The antibody covered a patch of bacterial L-dopachrome isomerase formed by two helical stretches and nearby loops, where acidic side chains lie among leucines and prolines.

Target sequence: MPYLHVHTNVVVGNHTDFLTLCSQATAAALSKPESYVMVELSDQQSMLFAGSDMPLAFVELKSLGLTTGQTAALSKQISELLCEQLHIDPARIYIEFAAPERAMFGWKGGTF

Starting antibody Fv: VH: QVQLKQSDAELVKPGASVKISCKASGYTIALFSTHWVKQKPEQGLDWIGYILPLLGKIKYNEKFKDKVTLTADKSSSTASMHLNSLTSEDSAVYFCKRGTTGLGYWGQGTTLTVSS VL: DILMTQSHKFMSTSVGDRVSITCKASQDVSYLFAWYQQKPGRSPKVLIYSATSRYTGVPDRFTGSGSGTDFTLTISNVQSEDLTDYFCQQTDKDPLTFGVGTKLELK

Backbone model:
């Protein structure tokens, strides 16, 4: 059950298009059905990195069963998507990965 | 590893049509734009347009709008450029590339020669 | 259309020198700008994107600077393999446009 949250100071011109690309990219990158993917965008945020407000992003990806063996490839894939779509230098993109414990992750009124 | 493999050089007659293909590997072609660039000897580079398959977006440089049609096929992971009504002015090397900048992935180029 | 002007078609230099190649945009393109290197018979290779960001694997002797309308590619300690063609490109507005190129030659 993947959840991707993109925080950026960039203005995203078409939110629906961006969210659609992120949803499909997350599903493909994790080899999971898109029907399990949730995506959130927070654009135009007040953000600073290394004392600069040049384009930047902070990304959270949470997924059940996510392993440390996957994260290098995921980091590359997400960074390339943001570089293509938002013109953000990969050196100004941080990504936090998390694999929640099943009992700590709720869905449909229960836990996994 | 991302690779873009273009179809072989073409020698065609004026008035004909041609299809130049660009097979993508190492990524999902539908999620990224594929751009096309024309290079004539001594004349630099002309941006032709792009296709972003997932969103159904196709953009053409107005200069090529009536000459070029861009398509993509997800199942074969191939983007294609169709050129119609060929003249000697269409003789050039044509490149495909992934994205605008920063991604750095170019095809090897396809030489088109239009000769009678 | 945004015109990208590289003021010198040819520039002469020697191995070990510092050289700067300039490009001017006819309109403000912010940081949405790239430098490419192209060797004869090969596809362009991106050197610098977002005006100042060095692409992966590009030697640190290549430096991009500028924003808005005035951009510079500086090559410090020129190597023999650097004696080839360099193109600028704006990526801000359609149609995306290139400079005509600067050929770097041995003095």
């Amino acid at each position: 059950m993947p959840y991707l949250h993109v925080h950026t100071n960039v203005v995203v011109g078409n939110h629906t298009d961006f969210l659609t690309l992120c949803s499909q990219a997350t599903a493909a990158a994790l080899s999971k059905p898109e029907s399990y993917v949730m995506v959130e965008l927070s654009d135009q945020q007040s953000m600073l990195f290394a004392g600069s407000d040049m384009p930047l992003a902070f990304v959270e990806l949470k997924s059940l069963g996510l392993t440390t063996g996957q994260t290098a490839a995921l980091s590359k894939q997400i960074s390339e998507l943001l570089c293509e779509q938002l013109h953000i230098d990969p050196a100004r993109i941080y990504i936090e990965f998390a694999a929640p414990e099943r009992a700590m992750f709720g869905w449909k009124g229960g836990t996994f | 590893q991302v690779q873009l493999k273009q179809s072989d050089a073409e020698l065609v007659k004026p008035g004909a049509s041609v299809k130049i293909s660009c097979k993508a590997s190492g990524y999902t072609i539908a999620l990224f734009s594929t751009h096309w660039v024309k290079q004539k000897p001594e004349q630099g580079l002309d941006w032709i347009g792009y296709i972003l398959p997932l969103l159904g977006k196709i953009k053409y440089n107005e200069k090529f709008k009536d000459k070029v049609t861009l398509t993509a096929d997800k199942s074969s992971s191939t983007a294609s450029m169709h050129l119609n009504s060929l003249t000697s002015e269409d003789s050039a090397v044509y490149f495909c590339k992934r994205g605008t900048t920063g991604l750095g992935y170019w095809g090897q180029g396809t030489t088109l020669t239009v000769s009678s | 259309d945004i015109l990208m002007t590289q003021s010198h078609k040819f520039m002469s230099t020697s191995v070990g020198d510092r050289v700067s190649i300039t490009c001017k945009a006819s309109q403000d393109v912010s940081y949405l700008f790239a430098w490419y290197q192209q060797k004869p018979g090969r596809s362009p290779k991106v050197l610098i994107y977002s005006a100042t960001s060095r692409y992966t694997g590009v030697p640190d002797r290549f430096t991009g600077s500028g924003s808005g309308t005035d951009f510079t590619l500086t090559i410090s300690n020129v190597q023999s393999e650097d004696l080839t063609d360099y193109f600028c490109q704006q990526t801000d507005k359609d149609p995306l446009t290139f400079g005509v190129g600067t050929k770097l030659e041995l003095k």

All structures and binding outcomes here were computed, and none was checked by experiment. Numbering runs sequentially along each chain, and residues given without a heavy-chain or light-chain label belong to the target. Each round was compared with the baseline, the best design up to that point.

The first round combined heavy-chain K57->T + light-chain Y49->I. The lysine had formed a salt bridge with D17, while the tyrosine had hydrogen-bonded to D89 and rested against D89 and P90. The design ranked far lower. Threonine made no lasting contact and isoleucine kept only P90, so either lost link to an aspartate could have been responsible.

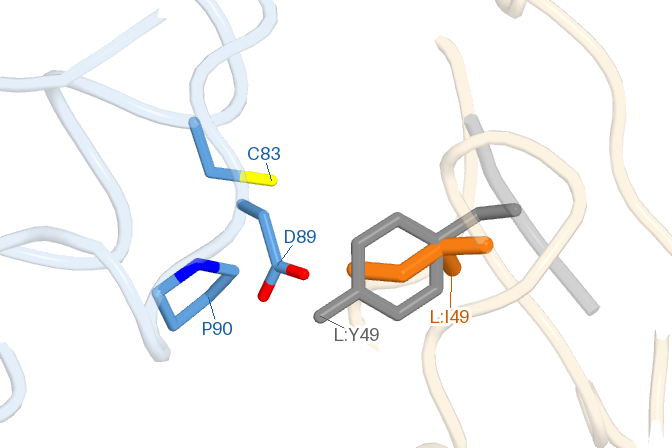
Light-chain Y49->I beside C83, D89 and P90, with the old side chain gray, the new one orange and the target's residues blue. Throughout, dashed lines are the polar contacts of just the one model drawn; the description keeps to bonds found in a majority of the models.

Next came heavy-chain R98->Y + G99->N. The arginine had paired with E80, and the glycine had just grazed E84. The ranking was about level, and the baseline stayed. Tyrosine hydrogen-bonded to E80 and asparagine leaned on E84, perhaps offsetting the loss of the salt bridge and two neighboring hydrogen bonds.

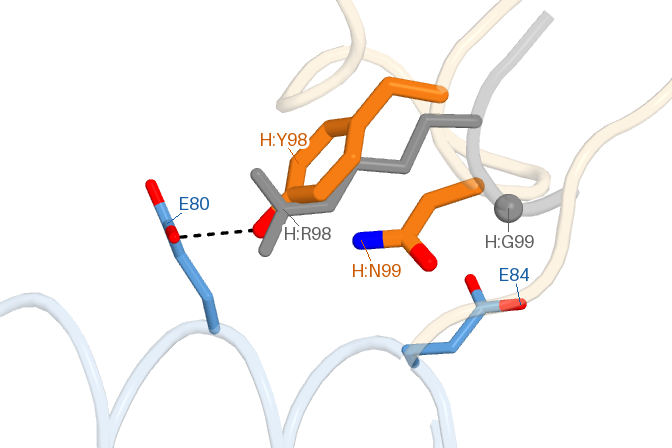
Heavy-chain R98->Y + G99->N with target E80 and E84.

Heavy-chain L55->K changed a CDR-H2 leucine that lay against D17, T20 and L21. This was predicted to diminish binding sharply. The lysine could not be placed with confidence, but a charged group is plausibly a poor substitute for nonpolar cover over L21, even with an aspartate nearby.

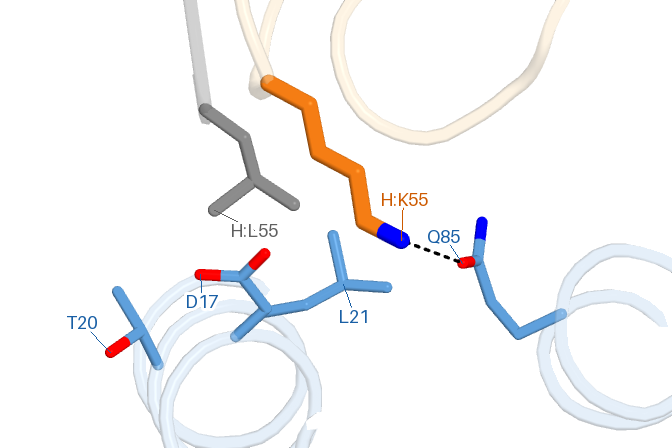
Heavy-chain L55->K with target D17, T20, L21 and Q85.

Light-chain Y49->F removed the hydroxyl from the framework tyrosine that met D89 and P90. It ranked higher and became the baseline. The hydrogen bond to D89 was gone, but the ring kept both neighbors and added C83, while light-chain S50 bonded to the backbone of H87. Better seating on this loop apparently outweighed the loss of several hydrogen bonds, including some from the heavy chain.

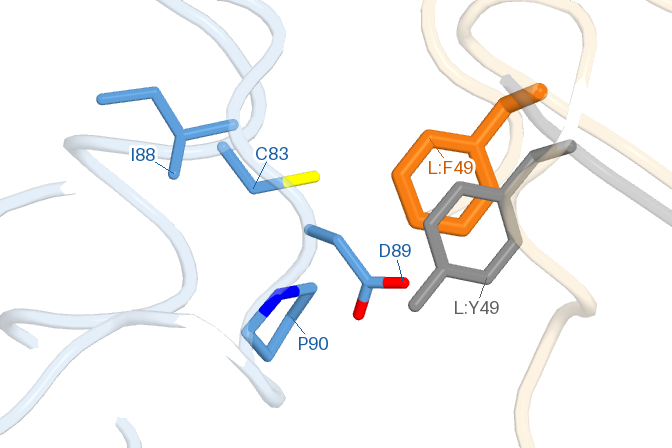
Light-chain Y49->F with target C83, I88, D89 and P90.

In heavy-chain L55->I + G104->Y, the leucine had covered D17, T20 and L21, whereas the glycine had no regular partner. The pair fell far below the baseline. Isoleucine no longer reached L21, tyrosine found nothing to hold, and heavy-chain T100 lost its backbone hydrogen bond to E84. Isoleucine's different branching, a disturbed CDR-H3, or both may have been the cause.

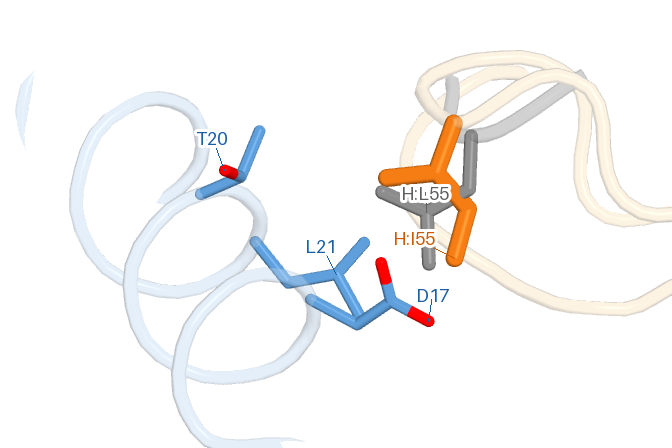
Heavy-chain L55->I with target D17, T20 and L21.

Heavy-chain K57->N + light-chain T91->Y replaced the lysine paired with D17 and a threonine that only brushed H87. The result ranked lower. Tyrosine settled against H87, but asparagine scarcely reached D17, and heavy-chain T100 again let go of E84. The added packing probably could not repay those polar losses.

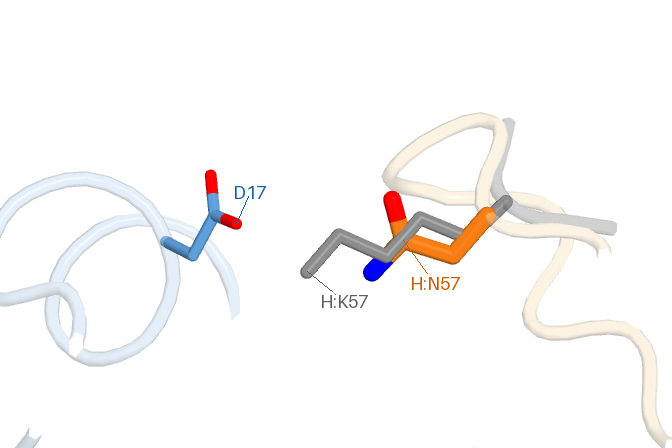
Heavy-chain K57->N with target D17.

Heavy-chain T100->R altered the CDR-H3 residue whose backbone bonded to E84. Predicted binding diminished. Arginine lay against H87 instead, and light-chain S50 lost its bond to that histidine's backbone, suggesting that the long side chain intruded on a loop the light chain already held.

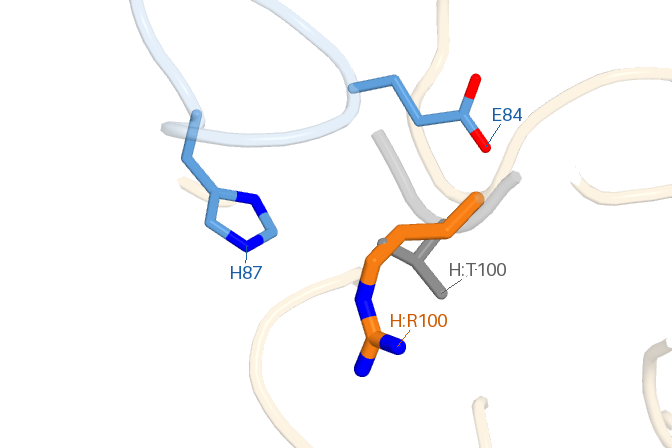
Heavy-chain T100->R with target E84 and H87.

Heavy-chain G104->K put a side chain on a glycine that had no persistent target contact. The design ranked lower. Lysine made none either, and although heavy-chain R98 gained a salt bridge to E84, heavy-chain T100 and T101 lost contacts with E84 and H87, respectively. Glycine may matter here by letting the loop take its shape.

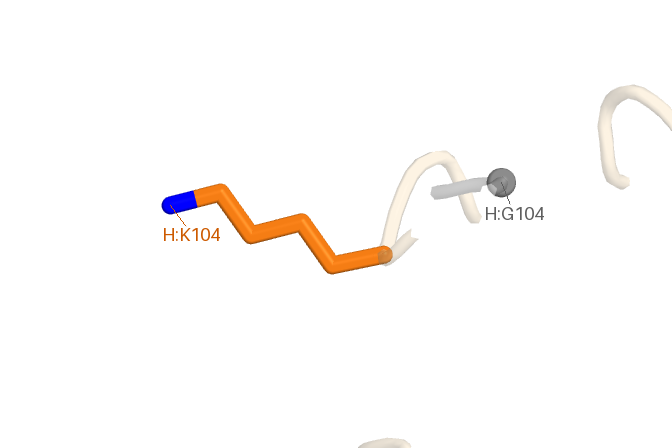
Heavy-chain G104->K, with the old binder laid onto the new pose and no target residue near enough to draw.

The following round joined heavy-chain L54->A + light-chain L32->K. The first leucine had touched T20, L21 and Q24, and the second H87. Together they were predicted to boost binding, and both replacements entered the baseline. Alanine made a backbone hydrogen bond to Q24, lysine stayed against H87, and light-chain T91 gained a hydrogen bond to that histidine. The new bonds may explain the gain, though neither replacement was tested alone.

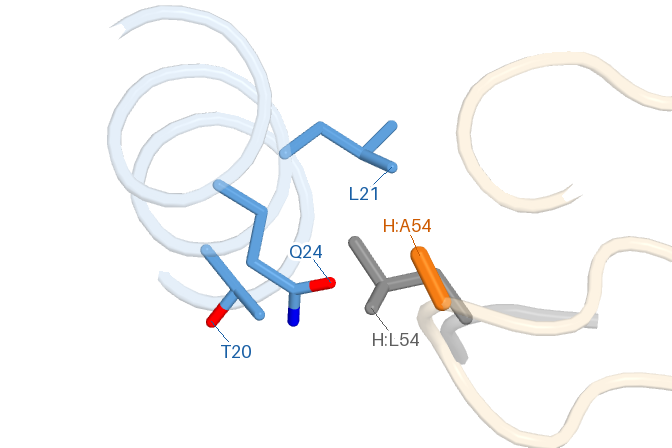
Heavy-chain L54->A with target T20, L21 and Q24.

Heavy-chain A54->E + L55->H changed that alanine, bonded to Q24, and the leucine over D17, T20 and L21. The ranking dropped steeply. Glutamate hydrogen-bonded to Q24 and histidine kept the leucine's partners, but heavy-chain L52 came away from L21. The contacts hardly explain so large a fall; possibly two polar side chains suited this partly nonpolar patch poorly.

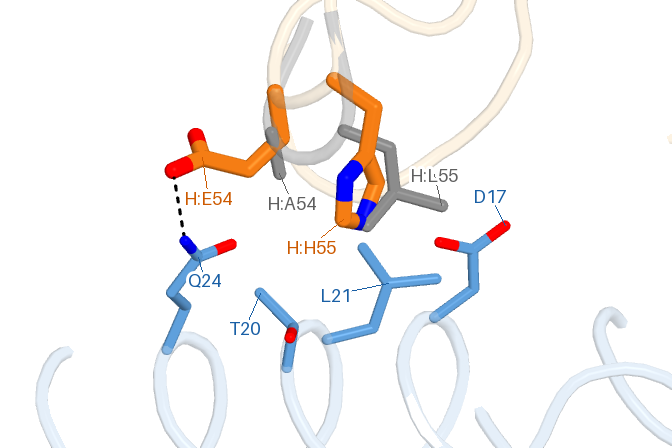
Heavy-chain A54->E + L55->H with target D17, T20, L21 and Q24.

Light-chain T91->V exchanged the threonine hydrogen-bonded to H87 for a nonpolar residue of similar shape. Predicted binding was essentially unchanged, so the baseline stood. Valine rested against H87, and that contact seemed to be worth about as much as the bond.

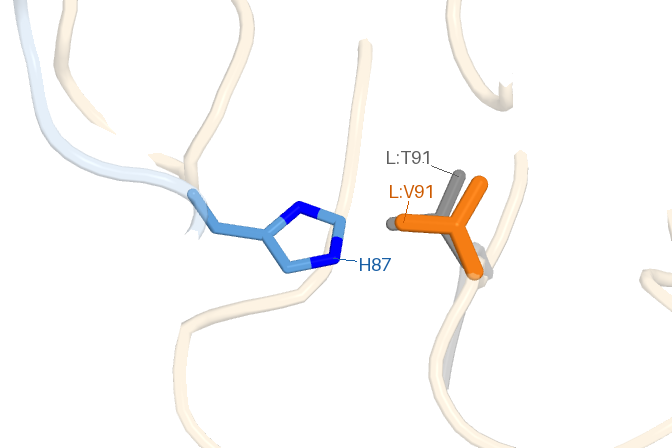
Light-chain T91->V with target H87.

Heavy-chain F32->R + light-chain T91->V followed. The CDR-H1 phenylalanine had sat against E80, L81 and E84, and the threonine had bonded to H87. This design ranked higher, and both replacements were carried forward. Arginine kept L81, bonded to the backbone of Q77 and formed a salt bridge with E84, which heavy-chain R98 now bridged too. Valine again met H87. Since valine alone had been neutral, the gain likely came from arginine, whose nonpolar stem and charged tip suit a leucine flanked by glutamates.

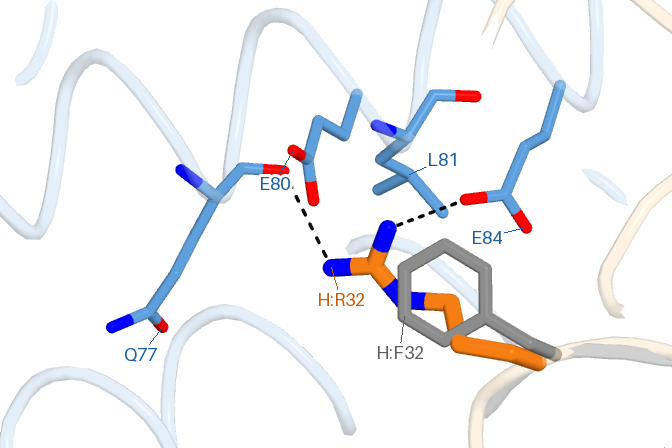
Heavy-chain F32->R with target Q77, E80, L81 and E84.

Heavy-chain R32->Y + T100->R replaced the arginine holding Q77, L81 and E84, and a threonine that by now only skimmed E84 and H87. The pair ranked lower. Tyrosine retained just L81, and the new arginine made a backbone bond to E84. That glutamate gained other hydrogen bonds but lost its salt bridges to heavy-chain R32 and R98, which suggests that charge pairing served it better.

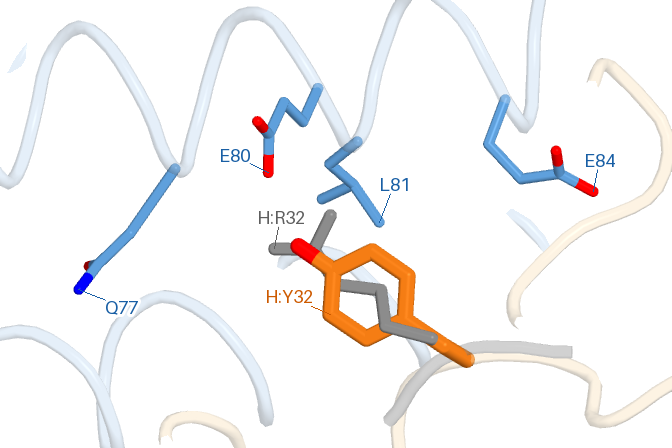
Heavy-chain R32->Y with target Q77, E80, L81 and E84.

In heavy-chain A54->P + G99->D, the alanine had bonded to Q24 through its backbone and the glycine had lightly touched E84. A large loss of binding was predicted. Proline preserved the Q24 bond and added L21, while aspartate pressed a negative charge against E84 and nearby packing loosened. Repulsion is the likelier culprit, although proline's rigidity cannot be excluded.

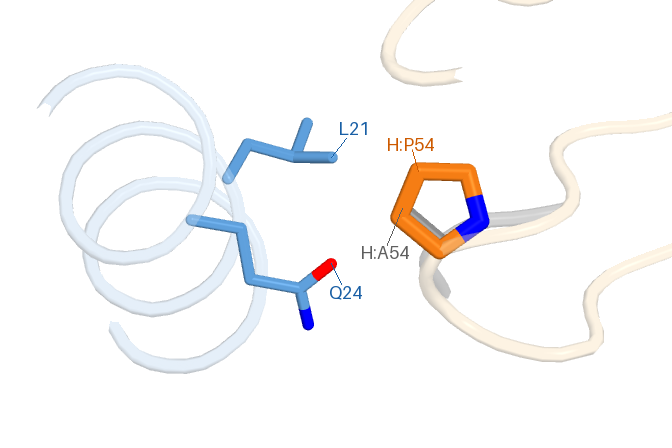
Heavy-chain A54->P with target L21 and Q24.

Light-chain Y31->L replaced a CDR-L1 tyrosine that lay on P55 and H87 and hydrogen-bonded to the backbone of L86. It ranked below the baseline. Leucine touched M54 and P55 but gave up H87 and L86, presumably lacking the reach and the hydroxyl to span both loops.

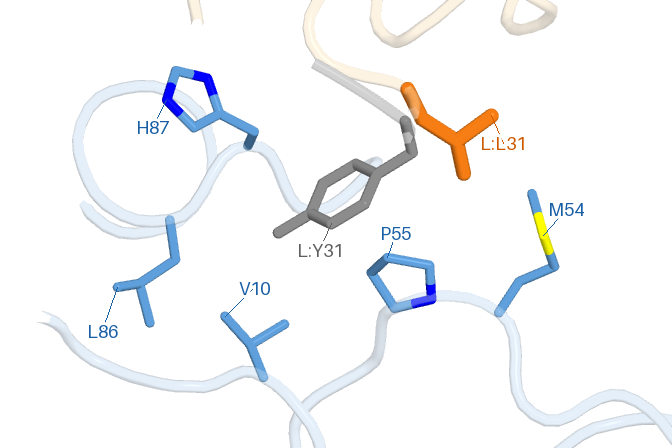
Light-chain Y31->L with target V10, M54, P55, L86 and H87.

Heavy-chain K57->R + light-chain S30->E involved the lysine paired with D17 and a serine with no stable target contact. The ranking held about steady, and neither was kept. Arginine maintained the salt bridge and glutamate remained unengaged, so D17 appeared to accept either positive partner.

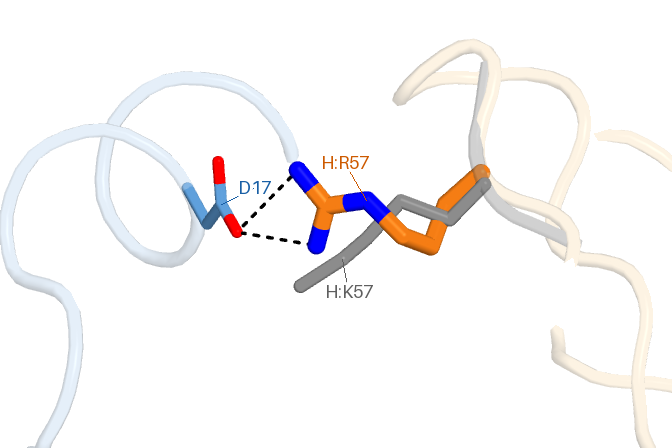
Heavy-chain K57->R with target D17.

Light-chain S53->R changed a CDR-L2 serine that touched D89 and hydrogen-bonded to it. The replacement was predicted to diminish binding. Arginine did form a salt bridge with D89, but light-chain Y31 lost its bond to L86, and heavy-chain packing on E80 and E84 thinned. Accommodating the larger side chain may have cost more than the charge pair returned.

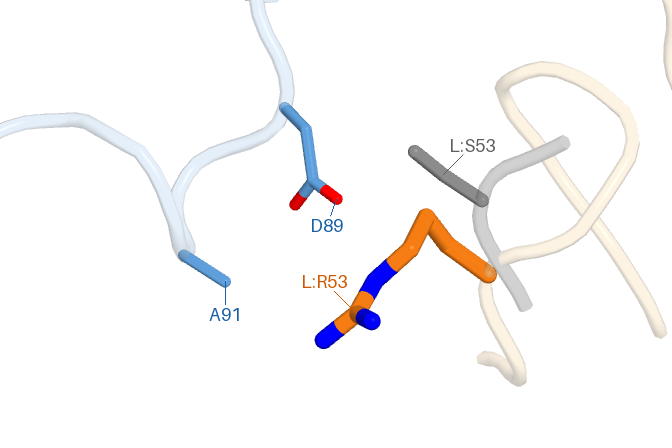
Light-chain S53->R with target D89 and A91.

Light-chain Y31->V + F49->K replaced two aromatic residues, the first meeting P55, L86 and H87, the second C83, D89 and P90. The design ranked much lower. Valine had no consistent contact, lysine hardly reached D89 and P90, and light-chain S50 lost its bond to H87. Without the rings, the light chain seemed to lose much of its footing.

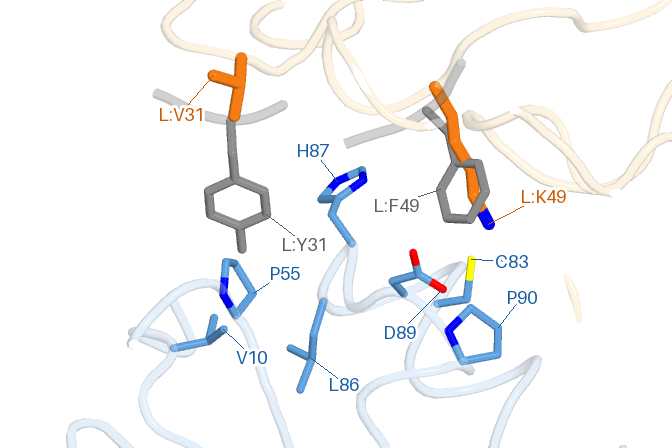
Light-chain Y31->V + F49->K with target P55, C83, L86, H87, D89 and P90.

The best design overall carried heavy-chain F32->R + L54->A and light-chain L32->K + Y49->F + T91->V. It ranked far higher than the start, and its interface was predicted with confidence.

Final antibody Fv: VH: QVQLKQSDAELVKPGASVKISCKASGYTIALRSTHWVKQKPEQGLDWIGYILPALGKIKYNEKFKDKVTLTADKSSSTASMHLNSLTSEDSAVYFCKRGTTGLGYWGQGTTLTVSS VL: DILMTQSHKFMSTSVGDRVSITCKASQDVSYKFAWYQQKPGRSPKVLIFSATSRYTGVPDRFTGSGSGTDFTLTISNVQSEDLTDYFCQQVDKDPLTFGVGTKLELK

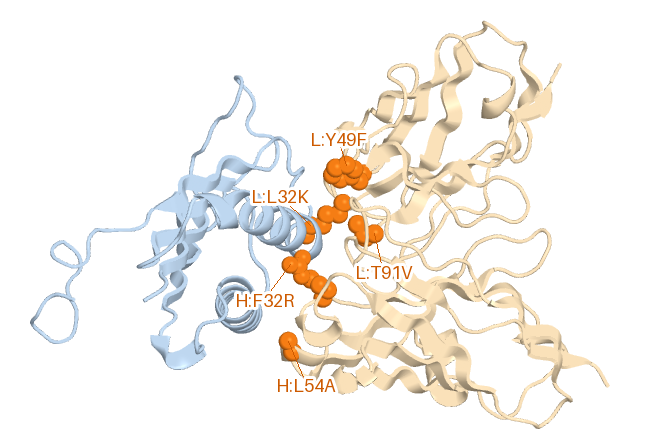
The whole final complex, with the target pale blue, the binder pale orange and the side chains that differ from the start as orange spheres.

Against this target, the predictions favor positive charge placed at the acidic residues of the helices: arginines at heavy-chain 32 and 98 for E84 and E80, and lysine or arginine at heavy-chain 57 for D17. Around L21 they favor leucines at heavy-chain 52 and 55, with alanine sufficient at heavy-chain 54 beside Q24. On the loops they favor rings, with phenylalanine at light-chain 49 over D89 and P90 and tyrosine at light-chain 31 spanning P55 and H87. H87 also accepts lysine at light-chain 32 and valine or threonine at light-chain 91.

The predictions argue against negative charge beside E84, against disturbing heavy-chain L55, and against bulk at heavy-chain G104. Nor do they reward positive charge everywhere, since arginine ranked lower at both heavy-chain 100 and light-chain 53. A new salt bridge appears to help when the surrounding contacts can largely stay in place.